Designing a minibinder against UPF0386 protein VF_0869

The target is UPF0386 protein VF_0869 from Aliivibrio fischeri. Its site combines strand residues, including Arg21, Tyr23, Glu32, Thr34 and Phe36, with a loop stretch from Glu39 to Ser44.

Target sequence: MNISKQEQRVLHTLAMGGEIRRYLNEDGKLTEITCFTREGYGLSNCTMDTFKKLKNKKLISSKGGRPYRITPLGATSAQAQMNQR

Starting binder, 82 residues: MSEELKEQLKAVFNKYKDEYKAATSKESKKAVIKKILEEEKPLLTPEEYERRRKTVLEFAEMGKLKSIKHLMDVALSPVKNQ

Modelled complex:
């Protein structure tokens, strides 16, 4: 599975306990996302494109509109990248 | 951050909640954010204030923080756990 450098940085944040929150407009349309660290810091560099790629690859998921969390596949993918020499 | 401080900061955001919702442009939202930052400034150490100011204004300049929920999520981080 090919994972870009930007995708890997986001996955690492999520593997450490972070999450991606979605922000909807009044019509229920997704307009913004923000990746938060475990400590609660919002990161300005997680783009909608990166979020969509991670979602499409099933490396992150959400239940019932809750924040996105890393999946088992995402954690495995993130750990494989961290172990490379 | 004490629980008292956490409630004081939330009260500042709640005070401006309706004004923020009514501010539809990037510039008007930034103006409301600046009012919030000035009101919370005496409640924070200079270091905490500058970090919060820098982060929130960075998001606002990018045209983000369209909802008060998003603003509070970014602005109240890190929030002292219980």
């Amino acid at each position: 599975m090919n994972i870009s450098k930007q995708e890997q940085r986001v996955l690492h944040t999520l593997a450490m306990g972070g999450e991606i929150r979605r922000y909807l407009n009044e019509d229920g349309k997704l307009t913004e996302i923000t990746c938060f660290t475990r400590e609660g810091y919002g990161l300005s560099n997680c783009t909608m494109d990166t979020f969509k790629k991670l979602k499409n690859k099933k490396l992150i998921s959400s239940k019932g509109g809750r924040p996105y969390r890393i999946t088992p596949l995402g954690a495995t993918s993130a750990q494989a990248q961290m172990n490379q020499r | 951050m004490s629980e008292e401080l956490k409630e004081q900061l939330k009260a500042v955001f709640n005070k401006y909640k309706d004004e923020y919702k009514a501010a539809t442009s990037k510039e008007s939202k930034k103006a409301v954010i600046k009012k919030i930052l000035e009101e919370e400034k005496p409640l924070l150490t200079p270091e905490e204030y500058e970090r919060r100011r820098k982060t929130v204004l960075e998001f606002a300049e990018m045209g983000k923080l369209k909802s008060i929920k998003h603003l509070m999520d970014v602005a109240l981080s890190p929030v002292k756990n219980q």

Every gain, loss or lack of effect described here is a computational estimate, and the structures too are computed rather than measured. Each mutant is made from, and compared with, the best design so far, called the template.

What does P78Q do in the loop after the binder's helix 4? It is expected to hurt. Pro78 only grazes target Glu39 and Tyr41, whereas Gln78 hydrogen-bonds to target Arg21, rests against Phe36 and pairs backbones with Gly40. Other contacts form too, but binder Arg51 leaves target Tyr41 and binder Ser77 loses its bond to Gly40, which may outweigh the gains.

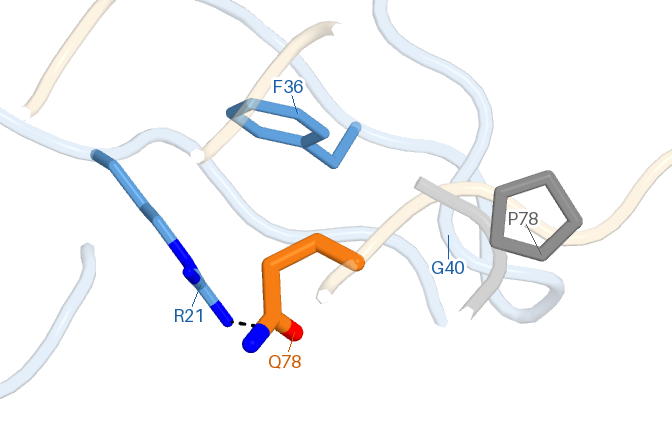
P78Q with target Arg21, Phe36 and Gly40 in blue, the old side chain in gray (laid onto the new pose) and the new one in orange. These views use one predicted model apiece and draw its polar contacts as dashes; the text counts only contacts that most of the models share.

How does E58N in helix 3 fare? It is predicted to stabilize the complex, and this mutant becomes the template. Both side chains hydrogen-bond to target Ser44, so the benefit may be indirect: binder His70 and the backbones of Leu65 and Lys66 gain hydrogen bonds to target Glu32.

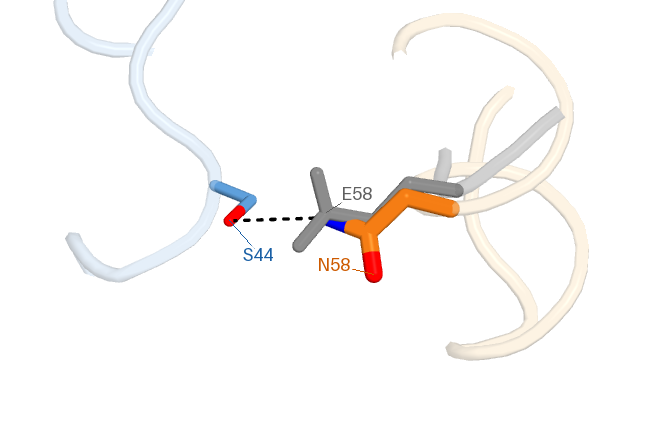
E58N beside target Ser44.

What happens when F59Y, H70R and P78A come together? The combination is computed to be strongly unfavorable. In the template, Phe59 in helix 3 lies against target Thr34, Gly42, Leu43 and Ser44, His70 in helix 4 hydrogen-bonds to target Glu32 and Thr34, and Pro78 meets target Glu39 and Gly40. The mutant cannot be placed reliably, and no single mutation can be blamed.

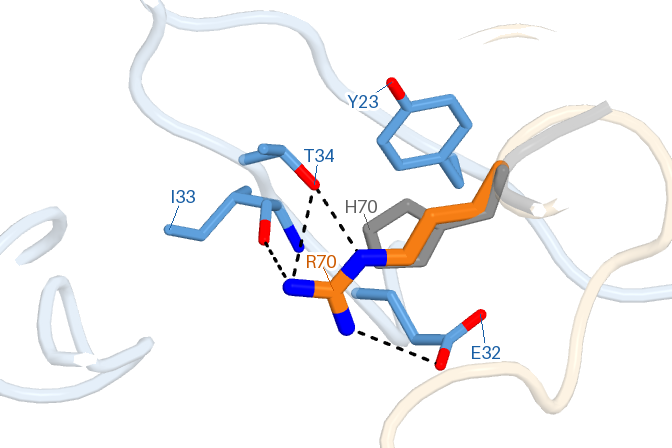
H70R with target Tyr23, Glu32, Ile33 and Thr34.

What about K66N, S67K and H70I? Together they are expected to hurt. Loop positions 66 and 67 lose touch with target Glu32. Ile70 still rests on target Tyr23 and Glu32, but its hydrocarbon side chain cannot make histidine's hydrogen bonds. The binder shifts and loses contacts with target Leu43 and Ser44, perhaps for want of those polar anchors.

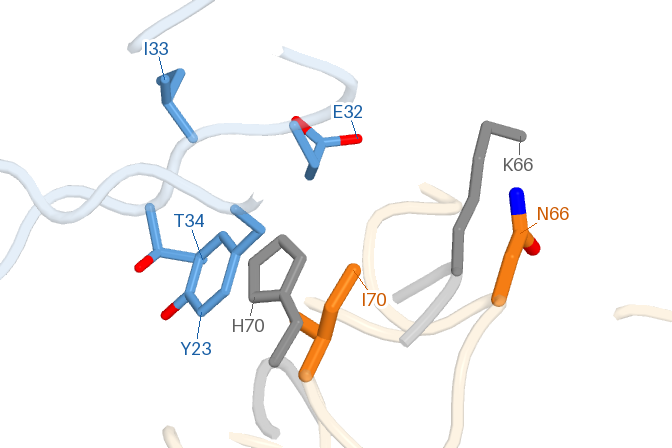
H70I and K66N near target Tyr23, Glu32, Ile33 and Thr34.

How do K21Y, K64A and K80Y affect the complex? They are predicted to destabilize it. Binder Lys21 in helix 1 forms a salt bridge with target Glu26, and binder Lys64 hydrogen-bonds to the backbone of target Ser44. Both links disappear, plausibly explaining the cost, while position 80 has no lasting contact before or after.

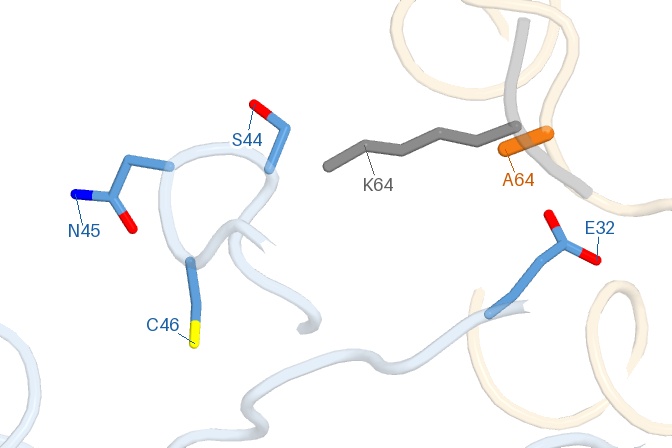
K64A with target Glu32, Ser44, Asn45 and Cys46.

What follows from V12I, E48N and N58E? This set is computed to be favorable, and all three mutations enter the template. Positions 12 and 48, in helices 1 and 3, make no persistent target contact. The restored Glu58 keeps the hydrogen bond to target Ser44 and also presses against it. Since asparagine fared better in the earlier single mutant, the contacts do not clearly explain this gain.

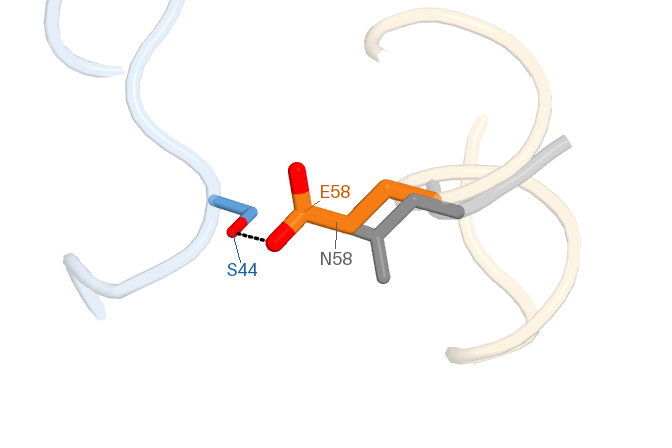
N58E beside target Ser44.

What do the charge reversals D18K and K30E do? They are expected to help slightly, and both are carried forward. These positions in helices 1 and 2 have no stable contact with the target in either form, so the interface offers no direct explanation.

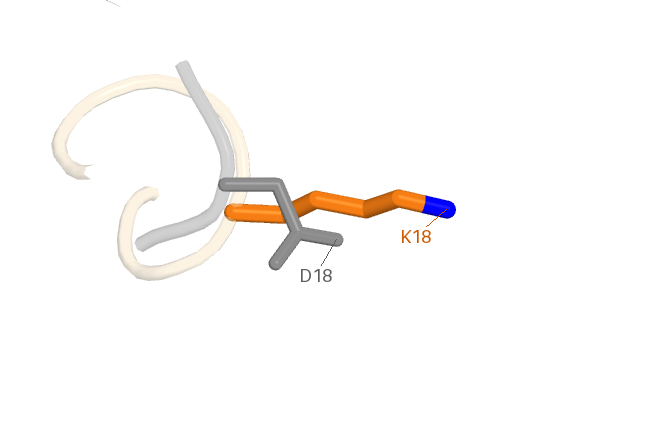
D18K, with no target residue near enough to draw.

How does P78Q behave on this template? It is predicted to destabilize the complex greatly. Pro78 sits against target Glu39 and Gly40, while the mutant has no dependable placement. Proline restricts the backbone, so it may hold this binder loop in a suitable shape.

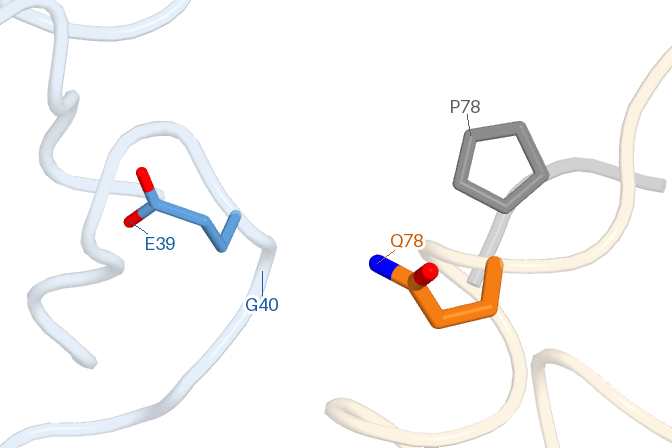
P78Q near target Glu39 and Gly40, with the old binder laid onto the new pose.

What is the effect of H70V, D73E and S77E? They are expected to hurt badly. Besides replacing His70, they remove Asp73 in helix 4, which forms a salt bridge with target Arg21 and a hydrogen bond with Tyr23, and Ser77, which bonds to the backbone of target Gly40. Three polar anchors change at once, and the resulting pose is too uncertain to read.

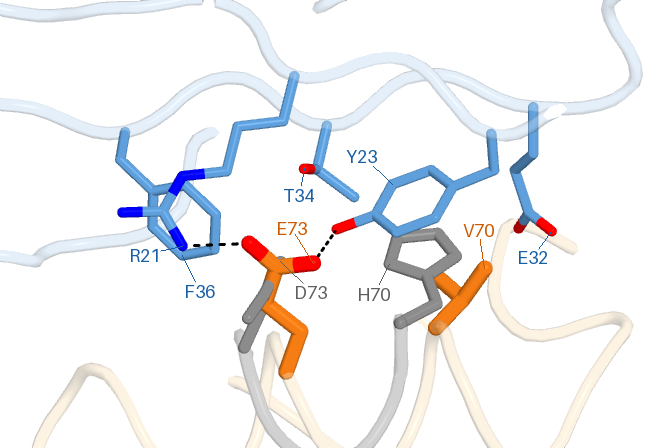
D73E and H70V with target Arg21, Tyr23, Glu32, Thr34 and Phe36.

Where do S25D, T45E and M62Q lead? The result is computed to be unfavorable. Binder loop positions 25 and 45 make no steady contact. In helix 3, Gln62 trades methionine's packing against target Ser44 for a hydrogen bond to its backbone, while binder Glu58 loses hold of that serine. The exchange may be a net loss.

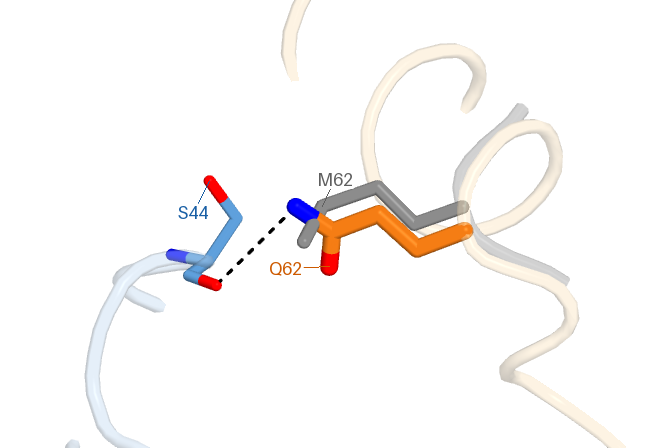
M62Q beside target Ser44.

What if Q8K accompanies P78Q? The pair is expected to hurt. Position 8 in helix 1 stays out of the interface. Gln78 gives up proline's seat on target Glu39 and Gly40 and merely brushes Tyr41 and Gly42. Binder Asp73 and Val74 also leave target Phe36, although Ser77 now meets it.

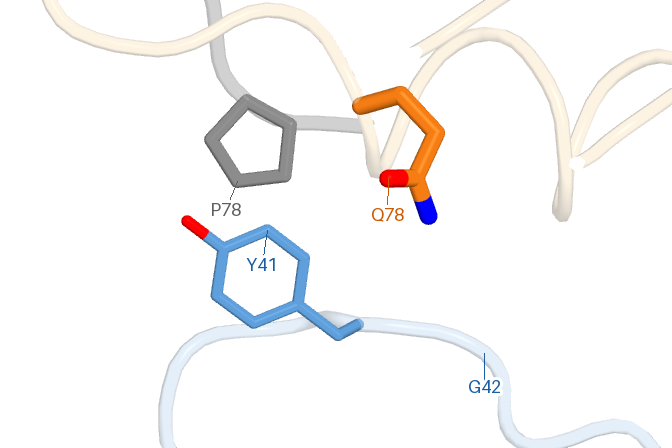
P78Q near target Tyr41 and Gly42, with the old binder superimposed on the new pose.

What does F59Q do alone? It is computed to be highly unfavorable. Phe59 covers target Thr34 and the stretch from Gly42 to Ser44, and no trustworthy pose emerges with glutamine. A polar amide is probably a poor substitute for that nonpolar surface.

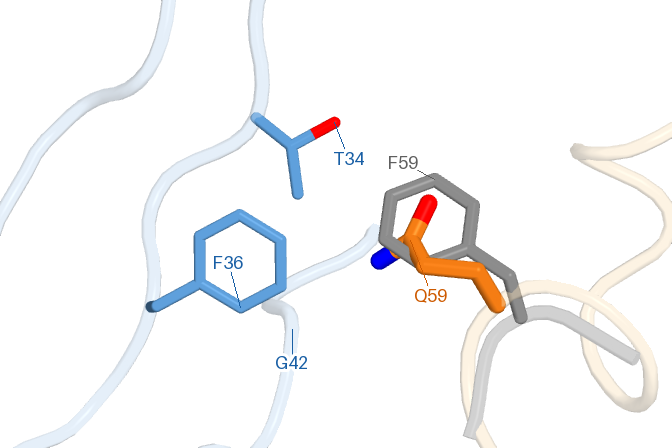
F59Q with target Thr34, Phe36 and Gly42, the old binder laid onto the new pose.

How do L76V and P78Q fare together? They are predicted to destabilize the complex. Position 76 in helix 4 has no lasting target contact either way. Position 78 moves from target Glu39 and Gly40 to Tyr41, and binder Asp73 loses target Phe36. New contacts from binder Ser77 and Lys80 apparently do not compensate.

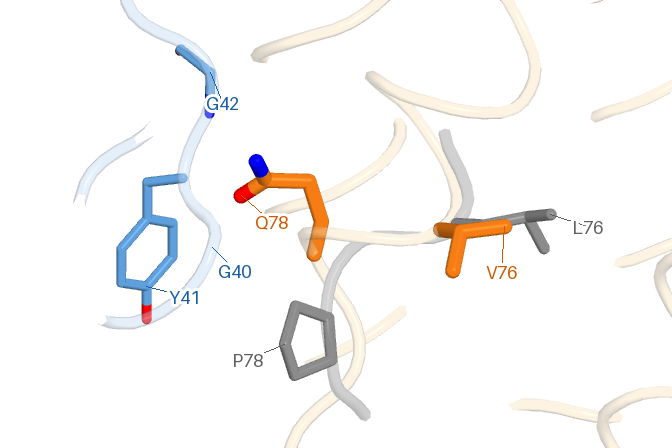
P78Q and L76V with target Gly40, Tyr41 and Gly42, the old binder overlaid on the new pose.

What comes of R51M in helix 3? It is expected to hurt. Both side chains lie against target Tyr41, and binder Lys80 gains a bond to the backbone of target Arg38, so the contacts do not explain the result. The lost positive charge might matter.

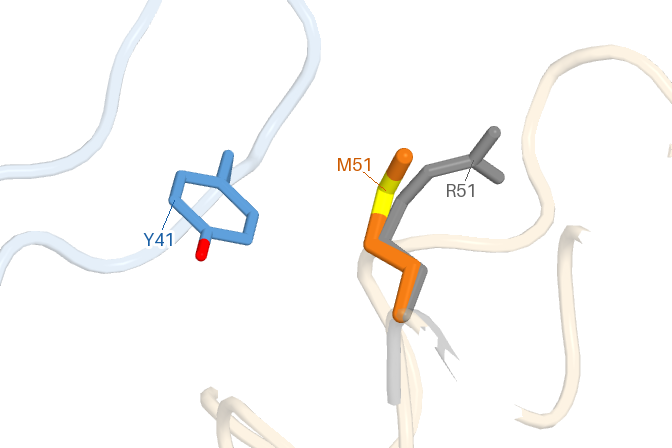
R51M beside target Tyr41.

What about E58K, L65F and P78Q? This mutant is computed to be very unfavorable. Lys58 hardly reaches target Ser44, Phe65 loses leucine's backbone bond to target Glu32, and Gln78 swaps proline's contacts for a bond to the target Gly40 backbone and packing with Tyr41. Binder Phe59 and Lys64 also let go of Ser44, suggesting a wider disruption that cannot be assigned to one mutation.

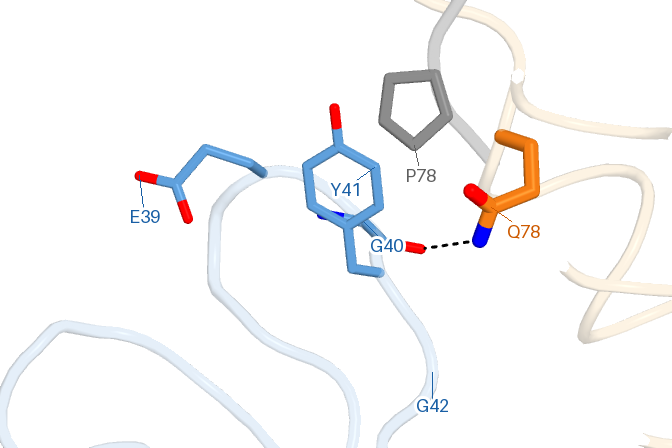
P78Q with target Glu39, Gly40, Tyr41 and Gly42.

How does D73E fare by itself? It is predicted to destabilize the complex severely. Asp73 fits against target Arg21, Tyr23 and Phe36, whereas the glutamate mutant cannot be positioned with confidence. The charge is unchanged, so the extra methylene probably spoils the geometry of the salt bridge and hydrogen bond.

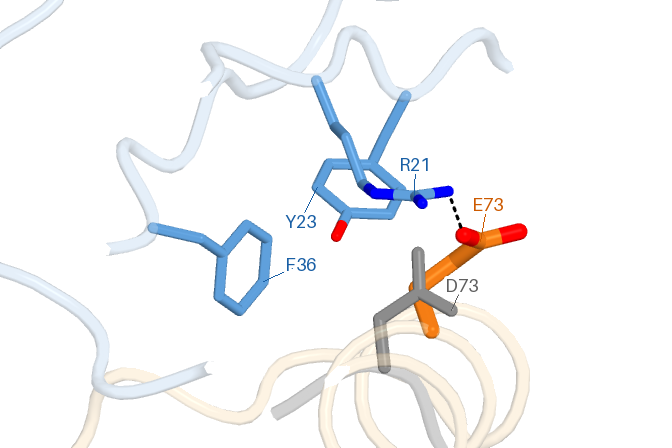
D73E with target Arg21, Tyr23 and Phe36.

What happens with F59L? It is expected to hurt greatly. Of phenylalanine's target partners, Leu59 keeps only Ser44, and binder Glu58, Met62 and Lys64 each lose a contact with that serine. Leucine is nonpolar, but its shorter, branched shape seems unable to span the patch.

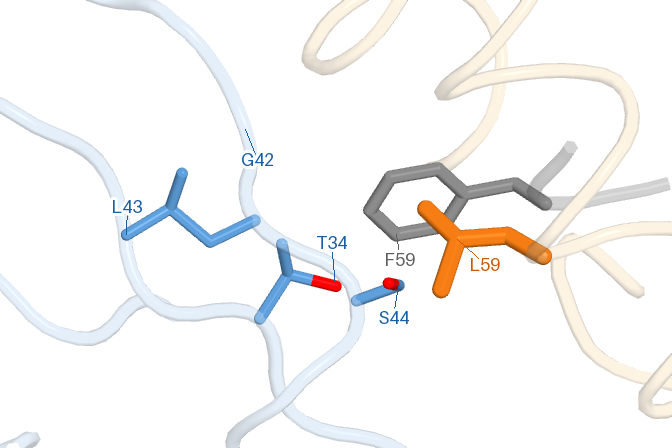
F59L with target Thr34, Gly42, Leu43 and Ser44.

How does F59M compare? It is computed to be about neutral, and the template keeps Phe59. Met59 retains target Gly42, Leu43 and Ser44 but not Thr34, while binder Glu58 and Lys64 lose their bonds to Ser44. Taken with leucine and glutamine, this suggests that nonpolar reach matters more here than an aromatic ring.

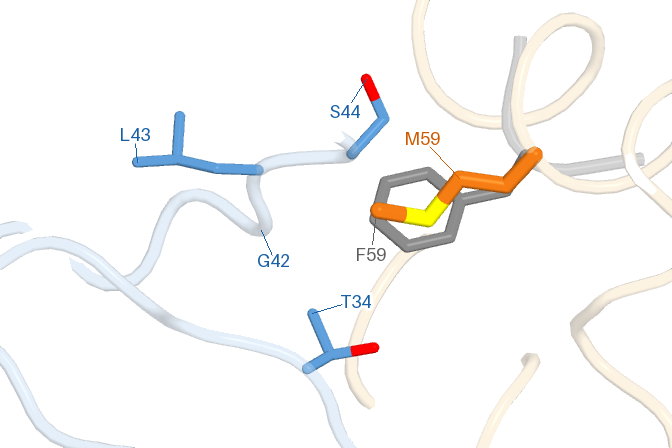
F59M with target Thr34, Gly42, Leu43 and Ser44.

The best design overall carries V12I, D18K, K30E and E48N, with position 58 back at glutamate. It is computed to be far more favorable than the start, and its interface is confidently predicted. None of the four changed residues steadily contacts the target, so direct contacts do not account for the gain.

Final binder sequence: MSEELKEQLKAIFNKYKKEYKAATSKESKEAVIKKILEEEKPLLTPENYERRRKTVLEFAEMGKLKSIKHLMDVALSPVKNQ

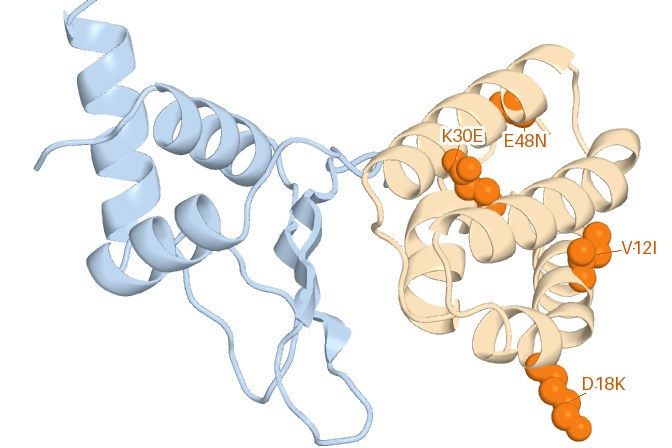
The whole final complex, with the target pale blue, the binder pale orange and side chains that differ from the start as orange spheres.

Against this target, the predictions favor a long nonpolar side chain at binder position 59, phenylalanine or methionine, reaching target Gly42 to Ser44. They favor the short carboxylate of Asp73 against target Arg21 and Tyr23, proline at 78 beside target Glu39 and Gly40, and arginine over methionine at 51. Less directly, the combined mutants support keeping His70 for hydrogen bonds to target Glu32 and Thr34, along with the binder's Glu58, Met62 and Lys64 around target Ser44, although asparagine can also serve at 58. The predictions argue against leucine or glutamine at 59, glutamate at 73 and glutamine at 78, even where a mutation brings a new hydrogen bond.